Nanobody substitutions against a Clostridium ComFB family protein

The target is a late competence development ComFB family protein from Clostridium.

Target sequence: MSREFLNYSEVIVKNLLDKLLLSYSDICKCEKCKADMMALSLNYVKPRYVVSEKGQLYTKAQTEINHGEMVVITSSVLRAIEVVSANPRHD

Starting nanobody, numbered sequentially along the chain: EVQLVESGGGLVQPGGSLRLSCAASGFAVSDKLMSWVRQAPGKGLEWIGTITRSGRPVYNPSLKSLVTISRDNSKNTLYLQMNSLRAEDTATYYCAALDLNPELNEYTGLNYWGQGTTVTVSS

Folding the sequences together gives this model.
Amino acid sequence: MSREFLNYSEVIVKNLLDKLLLSYSDICKCEKCKADMMALSLNYVKPRYVVSEKGQLYTKAQTEINHGEMVVITSSVLRAIEVVSANPRHD
Amino acid sequence: EVQLVESGGGLVQPGGSLRLSCAASGFAVSDKLMSWVRQAPGKGLEWIGTITRSGRPVYNPSLKSLVTISRDNSKNTLYLQMNSLRAEDTATYYCAALDLNPELNEYTGLNYWGQGTTVTVSS
Repeated sequence: MSREFLNYSEVIVKNLLDKLLLSYSDICKCEKCKADMMALSLNYVKPRYVVSEKGQLYTKAQTEINHGEMVVITSSVLRAIEVVSANPRHD
Repeated sequence: EVQLVESGGGLVQPGGSLRLSCAASGFAVSDKLMSWVRQAPGKGLEWIGTITRSGRPVYNPSLKSLVTISRDNSKNTLYLQMNSLRAEDTATYYCAALDLNPELNEYTGLNYWGQGTTVTVSS
């Protein structure tokens, strides 16, 4: 019987980052810059650790993020995009 | 000393259009991420969209065809244009600003809020 845990905020931020980056056409979107954006975003997003058991997938209803929390998460991701794109570290 | 004042709310019929304004003072609107957020009665806050410092609007995907965010730097004012309004668009609409100064990074992400302007869509 195996148990795993993960920070569901990583899933949320990744999906949101990918969607928000579609609105940017003139910034670097390489994997290093995306990783920097992810890391910076997650430092300002509340962690949401959840546990899976027997490989059972988490339901969205159990980890549903209310509208107020989505505003915070969205703002953190947008801030991260603006910060990283102004000074990329993708040498 | 930062202030955000929303205006332009009111009663509108379904299918109508409305433009909201957010007058900013204490900072230039081009220096911060400027956002529109709404709260329907009995509901949580819903992010509508954000205009970046360079003037690029970014929208909530579920609202993107219904709203347009713009900014007039000479008037230090943020705008929200809403079209094809429906009863579910009834809400209090807030203007918010995020300071990108590294020393101001708060956990919540949004630093400054207006008091809101109410839009009622009623047949």

All structures and outcomes here are computed predictions, and none has been checked by experiment.

1. The starting design is the current lead, and its T52, in CDR2, rests against the target's Y24 and E82. Should we worry that T52K might wreck binding? Yes, binding is predicted to worsen greatly, and the candidate is dropped. It has no reliable placement on the target, so its contacts are unknown. Lysine could in principle pair with E82, but it is probably too long for the space that threonine occupies.

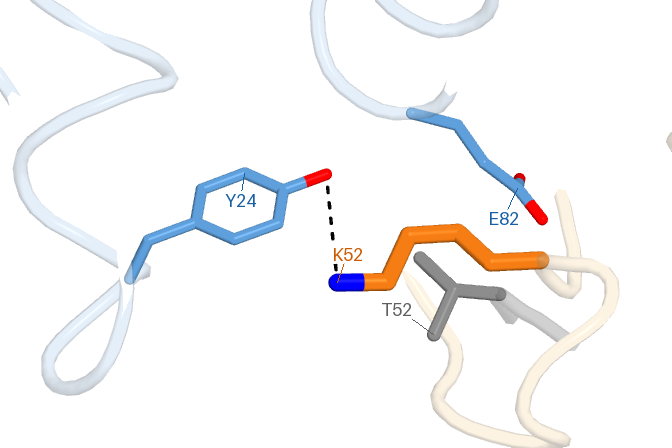
Close-up of T52K, with the old side chain in gray, the new one in orange and target residues Y24 and E82 in blue. Only one of the repeated predictions is pictured each time, with dashes for its possible hydrogen bonds; the description keeps to bonds found in a majority of the models.

2. In CDR3, the binder's L110 lies against V71 and S75 on a target helix. Could you say whether L110N is a favourable change for binding? No, it is predicted to be unfavourable, and leucine stays. How this candidate would sit on the target is uncertain. Asparagine is close to leucine in size but polar, so the likely cost is the loss of hydrophobic contact with V71.

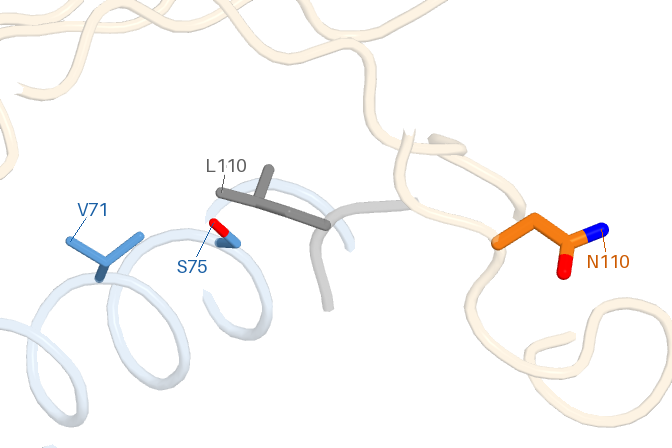
L110N beside target residues V71 and S75, with the variant laid onto the earlier design's pose.

3. Another CDR3 leucine, L100, leans on the target's R79. Can L100R be regarded as beneficial for engaging the target? No, it is predicted to be highly detrimental, and the current lead stands. No dependable bound arrangement emerges. Leucine can lie along the hydrocarbon part of an arginine side chain, whereas a second arginine brings a like charge, so repulsion is a plausible contributor.

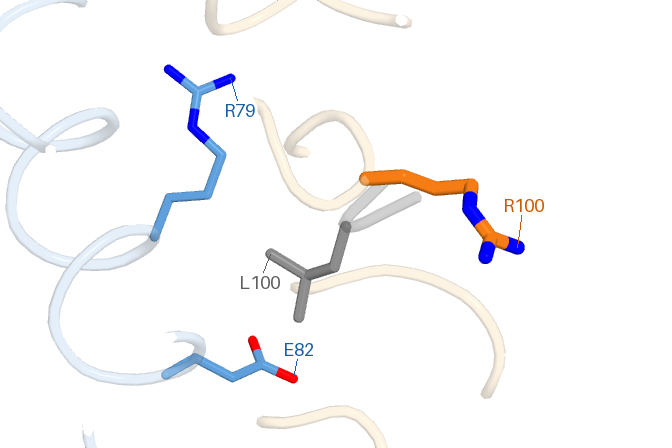
L100R with target residues R79 and E82.

4. The binder's V58, in CDR2, touches the target's S23, Y24 and L78. Would V58Y be a gain or a loss for binding? A predicted loss, so valine is kept. The modelled complex is too uncertain to show what tyrosine touches. Valine sits where the end of one target helix meets the side of another, and a large aromatic ring may not fit that junction.

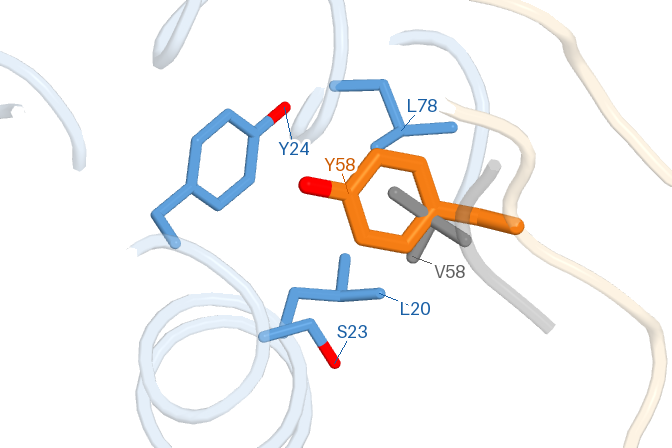
V58Y among target residues L20, S23, Y24 and L78.

5. The current lead still has L110 against the target's V71 and S75. Is the L110T candidate going to bind worse? Yes, it is expected to bind worse, and it is set aside. Its position on the target is unresolved. Threonine is shorter than leucine and carries a hydroxyl, which suggests, as asparagine does, that this site needs more nonpolar surface and reach.

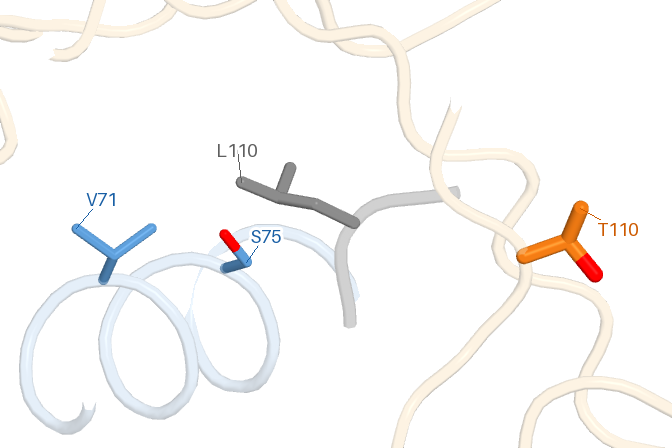
L110T near target residues V71 and S75, with the variant superimposed on the earlier design's pose.

6. The neighbouring G109 in CDR3 only grazes the target's S75. Does G109H favour binding or disfavour it? Neither, the prediction suggests, and glycine remains. The histidine does reach the target's V72, but the candidate fares about the same. The added contact may be too peripheral to matter, or it may be offset by losing the backbone freedom of glycine.

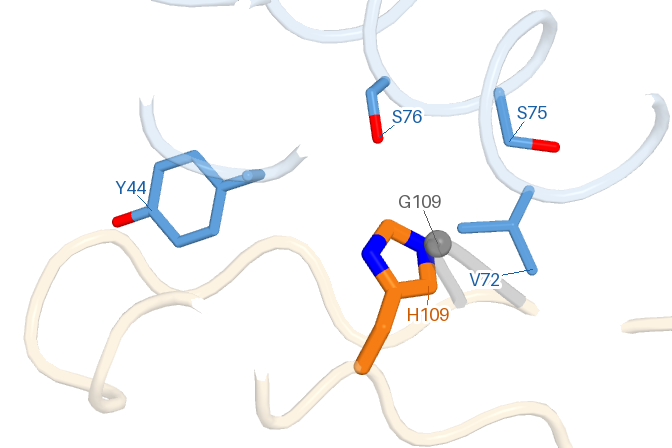
G109H with target residues Y44, V72, S75 and S76, the old binder laid onto the new pose.

7. L100F puts an aromatic ring in place of the binder leucine that meets the target's R79. Is there reason to fear for binding? Yes, it is predicted to become much worse, and L100 is retained. The candidate cannot be placed with any certainty. Since phenylalanine and arginine both do badly here, charge is unlikely to be the whole explanation. The site may suit leucine's size and branched shape and exclude anything larger.

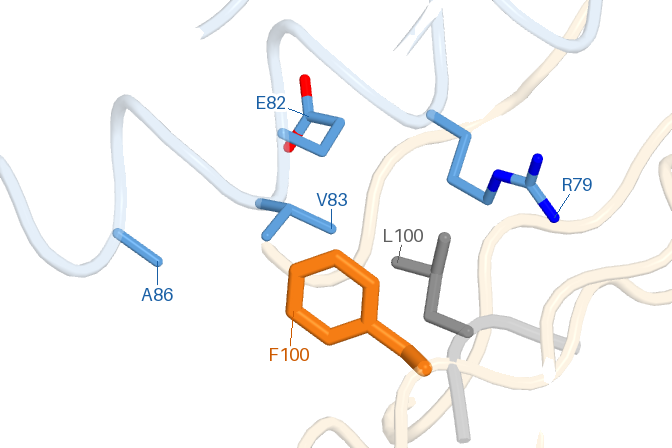
L100F with target residues R79, E82, V83 and A86.

8. L110R brings a charge to the binder position that contacts the target's V71 and S75. May we call this a favourable change for binding? No, the prediction is unfavourable, and the current lead is unchanged. There is no trustworthy structure from which to read new contacts. Arginine has ample length, so reach alone seems insufficient, and its charged tip is probably a poor partner for V71.

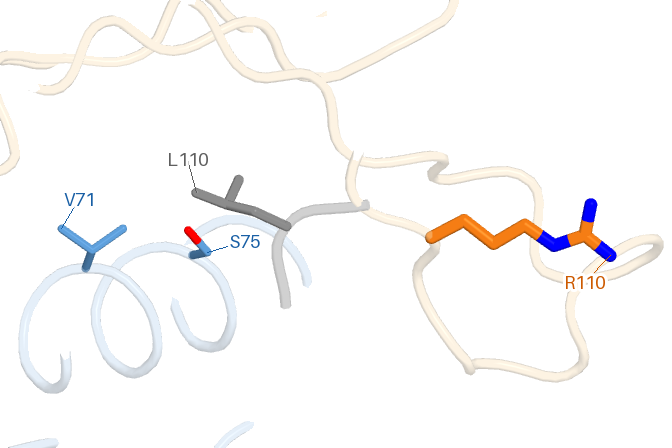
L110R beside target residues V71 and S75, with the variant overlaid on the earlier design's pose.

9. The binder's T50, in CDR2, sits against the target's L78. Can T50L be counted as beneficial for binding? No, it is computed to be strongly detrimental, and it is not carried forward. No convincing placement is found. Pairing two leucines looks attractive chemically, but the binder's L33, W47 and V58 also gather around L78. As this design sits on the target, there may be little room for a larger side chain.

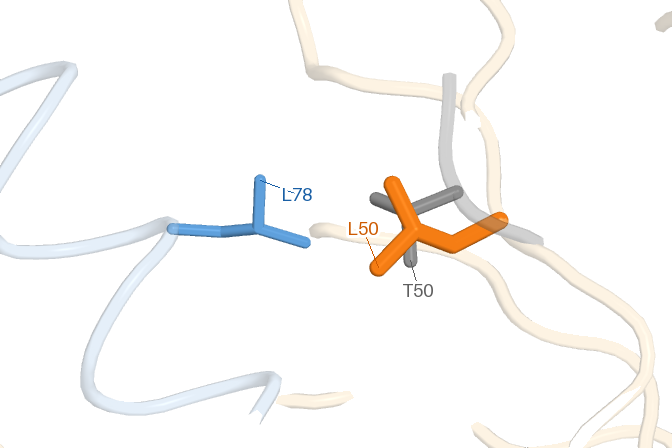
T50L next to target residue L78.

10. In CDR3, the binder's E106 makes only glancing contact with the target's Y44. Would E106R bring a gain or a loss in binding? A predicted gain, and this candidate becomes the current lead. R106 now rests against Y44. Arginine's long chain and flat guanidinium group suit an aromatic ring, although the benefit could also come from removing glutamate's negative charge.

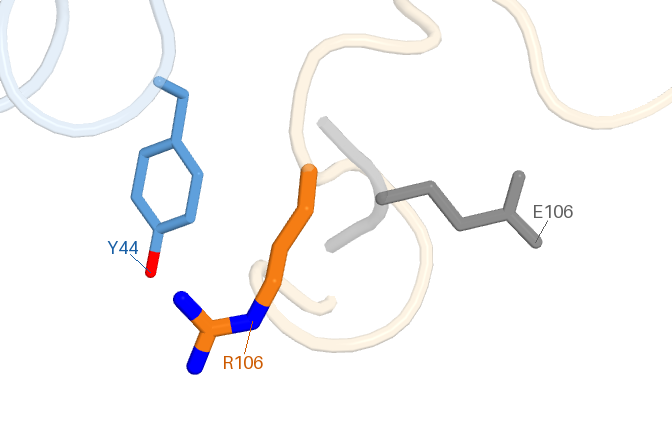
E106R next to target residue Y44.

11. In the current lead, which now carries E106R, L33 of CDR1 contacts the target's L78 and E82. Will the L33N candidate bind worse? Yes, far worse according to the prediction, so leucine stays. The way it would meet the target is unclear. A small polar amide probably covers L78 poorly and pays a price for shedding water beside a hydrophobic residue.

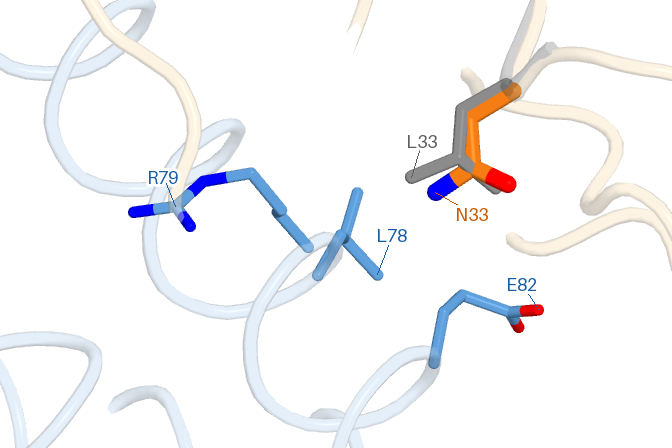
L33N with target residues L78, R79 and E82, the variant laid onto the earlier design's pose.

12. The binder's T52 still spans the target's Y24 and E82. Does T52L favour or disfavour binding? It is predicted to disfavour it, and threonine is kept. Leucine holds on to Y24 but loses the contact with E82. Together with the lysine result, this suggests that a compact side chain fits between the two target residues better than a longer one, whether charged or nonpolar.

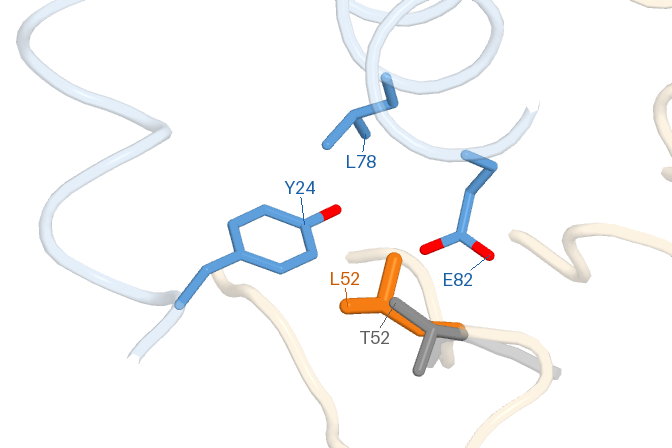
T52L with target residues Y24, L78 and E82.

13. P102, in the binder's CDR3, lies against the target's Y44. Should we be concerned that P102L could ruin binding? No, it is predicted to enhance it, and it joins E106R in the current lead. L102 itself only brushes the target's R79, but the contacts around it shift. The binder's E103 gains a hydrogen bond to Y44, and its L104 settles against the target's Y44 and S75. In exchange, binder R56 loses its salt bridge to target D26, binder L98 leaves S75, and binder Y107 leaves Y44. Removing proline's backbone constraint probably lets the loop adopt a shape that fits better overall.

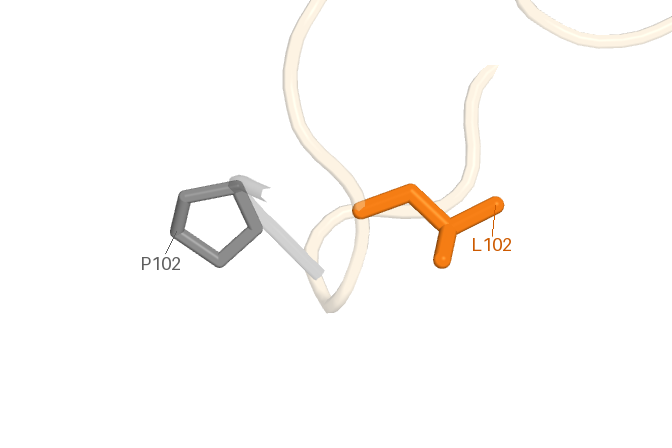
P102L, with the old binder laid onto the new pose and no target residue near enough to be drawn.

14. In the current lead, the binder's L110 now touches only S75 on the target. Could you say whether L110F is favourable for binding? Yes, it is predicted to be favourable, and the current lead becomes P102L + E106R + L110F. Phenylalanine reaches both V71 and S75. Elsewhere, binder R53 gains a salt bridge to target E82, and the backbone of binder L102 forms a hydrogen bond to target R79. The larger nonpolar side chain probably fills space along the helix and helps seat the binder, which fits the poorer showing of the polar and charged replacements.

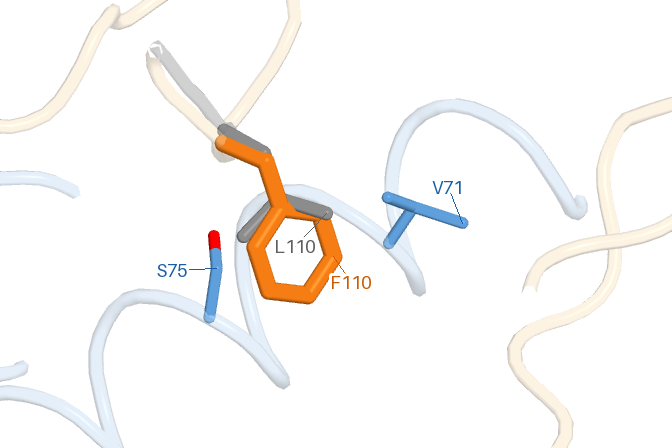
L110F with target residues V71 and S75.

15. The binder's T50 still meets the target's L78, now in a design with an altered CDR3. Can T50L be regarded as beneficial in this setting? No, it is predicted to be inconsequential, and threonine stays. Leucine keeps the L78 contact, while the salt bridge from binder R53 to target E82 disappears. The contacts do not explain why a substitution so costly in the starting design is tolerated here. Perhaps the altered CDR3 anchors the binder well enough to absorb it.

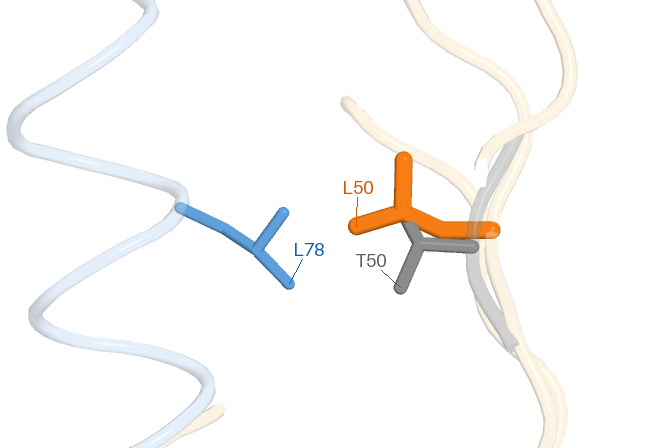
T50L beside target residue L78.

16. The binder's L33 continues to rest on the target's L78 and E82. Would L33H be a gain or a loss for binding? Neither one, as modelled, and the current lead stands. Histidine keeps E82 but gives up L78. Meanwhile, the binder's F110 picks up L78 and its T52 loses touch with E82. F110 may be making up for the lost hydrophobic cover. Because asparagine is tested in an earlier design, its much poorer result could reflect either the side chain or the surroundings.

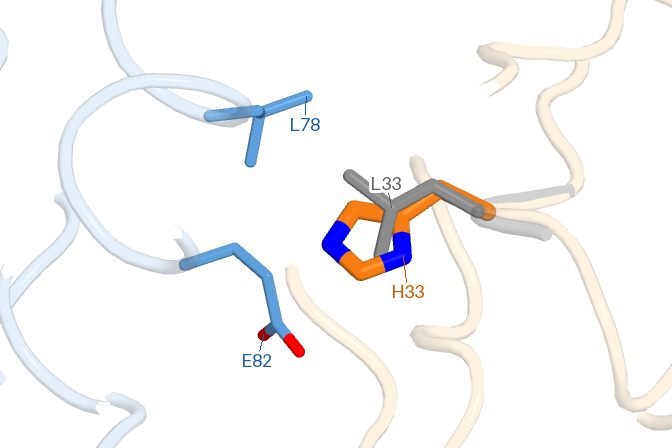
L33H with target residues L78 and E82.

17. The binder's R106 lies against the target's Y44 and donates a hydrogen bond to the backbone of target N43. Is the R106I candidate going to bind worse? No, it is expected to bind about equally, and arginine is retained. Isoleucine loses the hydrogen bond and only skims the target's Y44 and V72. Arginine's contacts therefore seem dispensable in this design, and the gain from E106R may owe more to removing glutamate.

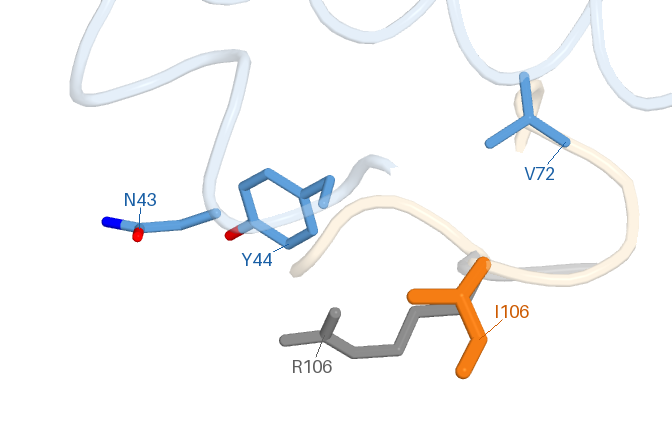
R106I with target residues N43, Y44 and V72.

18. K32, in the binder's CDR1, has no consistent contact with the target. Does K32L favour binding or disfavour it? Neither, it seems from the prediction, and lysine stays. Leucine makes no lasting contact either. Elsewhere, the binder's framework residue L45 gains contact with target V71, and binder R53 loses its salt bridge to target E82. Position 32 probably lies too far from the target for its side chain to matter much.

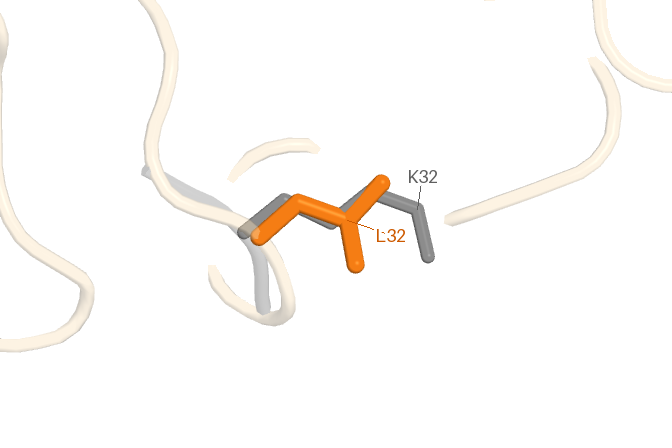
K32L, with no target residue close enough to be drawn.

The best design of the series is P102L + E106R + L110F. It is predicted to bind far better than the starting design, and its interface is modelled with confidence.

Final sequence: EVQLVESGGGLVQPGGSLRLSCAASGFAVSDKLMSWVRQAPGKGLEWIGTITRSGRPVYNPSLKSLVTISRDNSKNTLYLQMNSLRAEDTATYYCAALDLNLELNRYTGFNYWGQGTTVTVSS

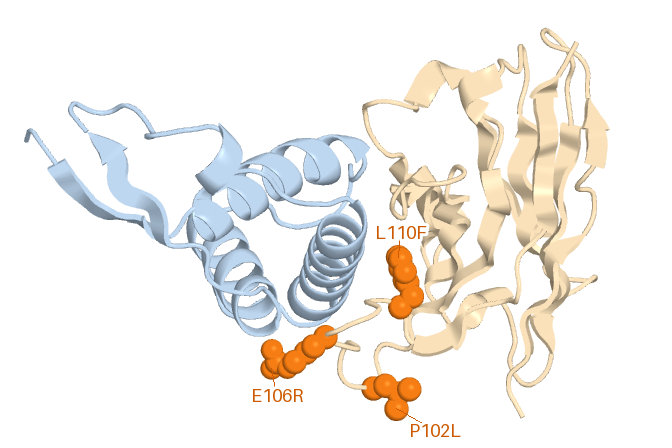
The whole final complex, with the target in pale blue, the binder in pale orange and the side chains of P102L + E106R + L110F as orange spheres.

The predictions favour a binder that covers the target helix from V71 to E82 with well-fitted, mostly nonpolar side chains. The binder's L33, T50 and framework W47 surround target L78, while its L98 and L100 lie along R79. Binder F110 and framework W113 cover target V71. Position 110 does best with a large hydrophobic residue, and position 100 prefers leucine to either bulkier replacement. Near the target's S23 and Y24, the compact T52 and V58 are favoured, alongside binder R56 and its hydrogen bond to the S23 backbone.

Around the target's Y44, the predictions favour leucine over proline at binder position 102, apparently because the loop can then bring E103 and L104 to the target. Position 106 accepts arginine or isoleucine, with arginine preferred to glutamate. The substitutions tried at binder positions 32 and 109 make little difference.

The predictions argue against longer or bulkier side chains at binder positions 52, 58 and 100, polar or charged ones at 110, and asparagine at 33. Leucine at 50 and histidine at 33 are tolerated with the final CDR3 but add no predicted benefit, and threonine is the safer choice at 50 because the cost of leucine depends so heavily on the rest of the binder.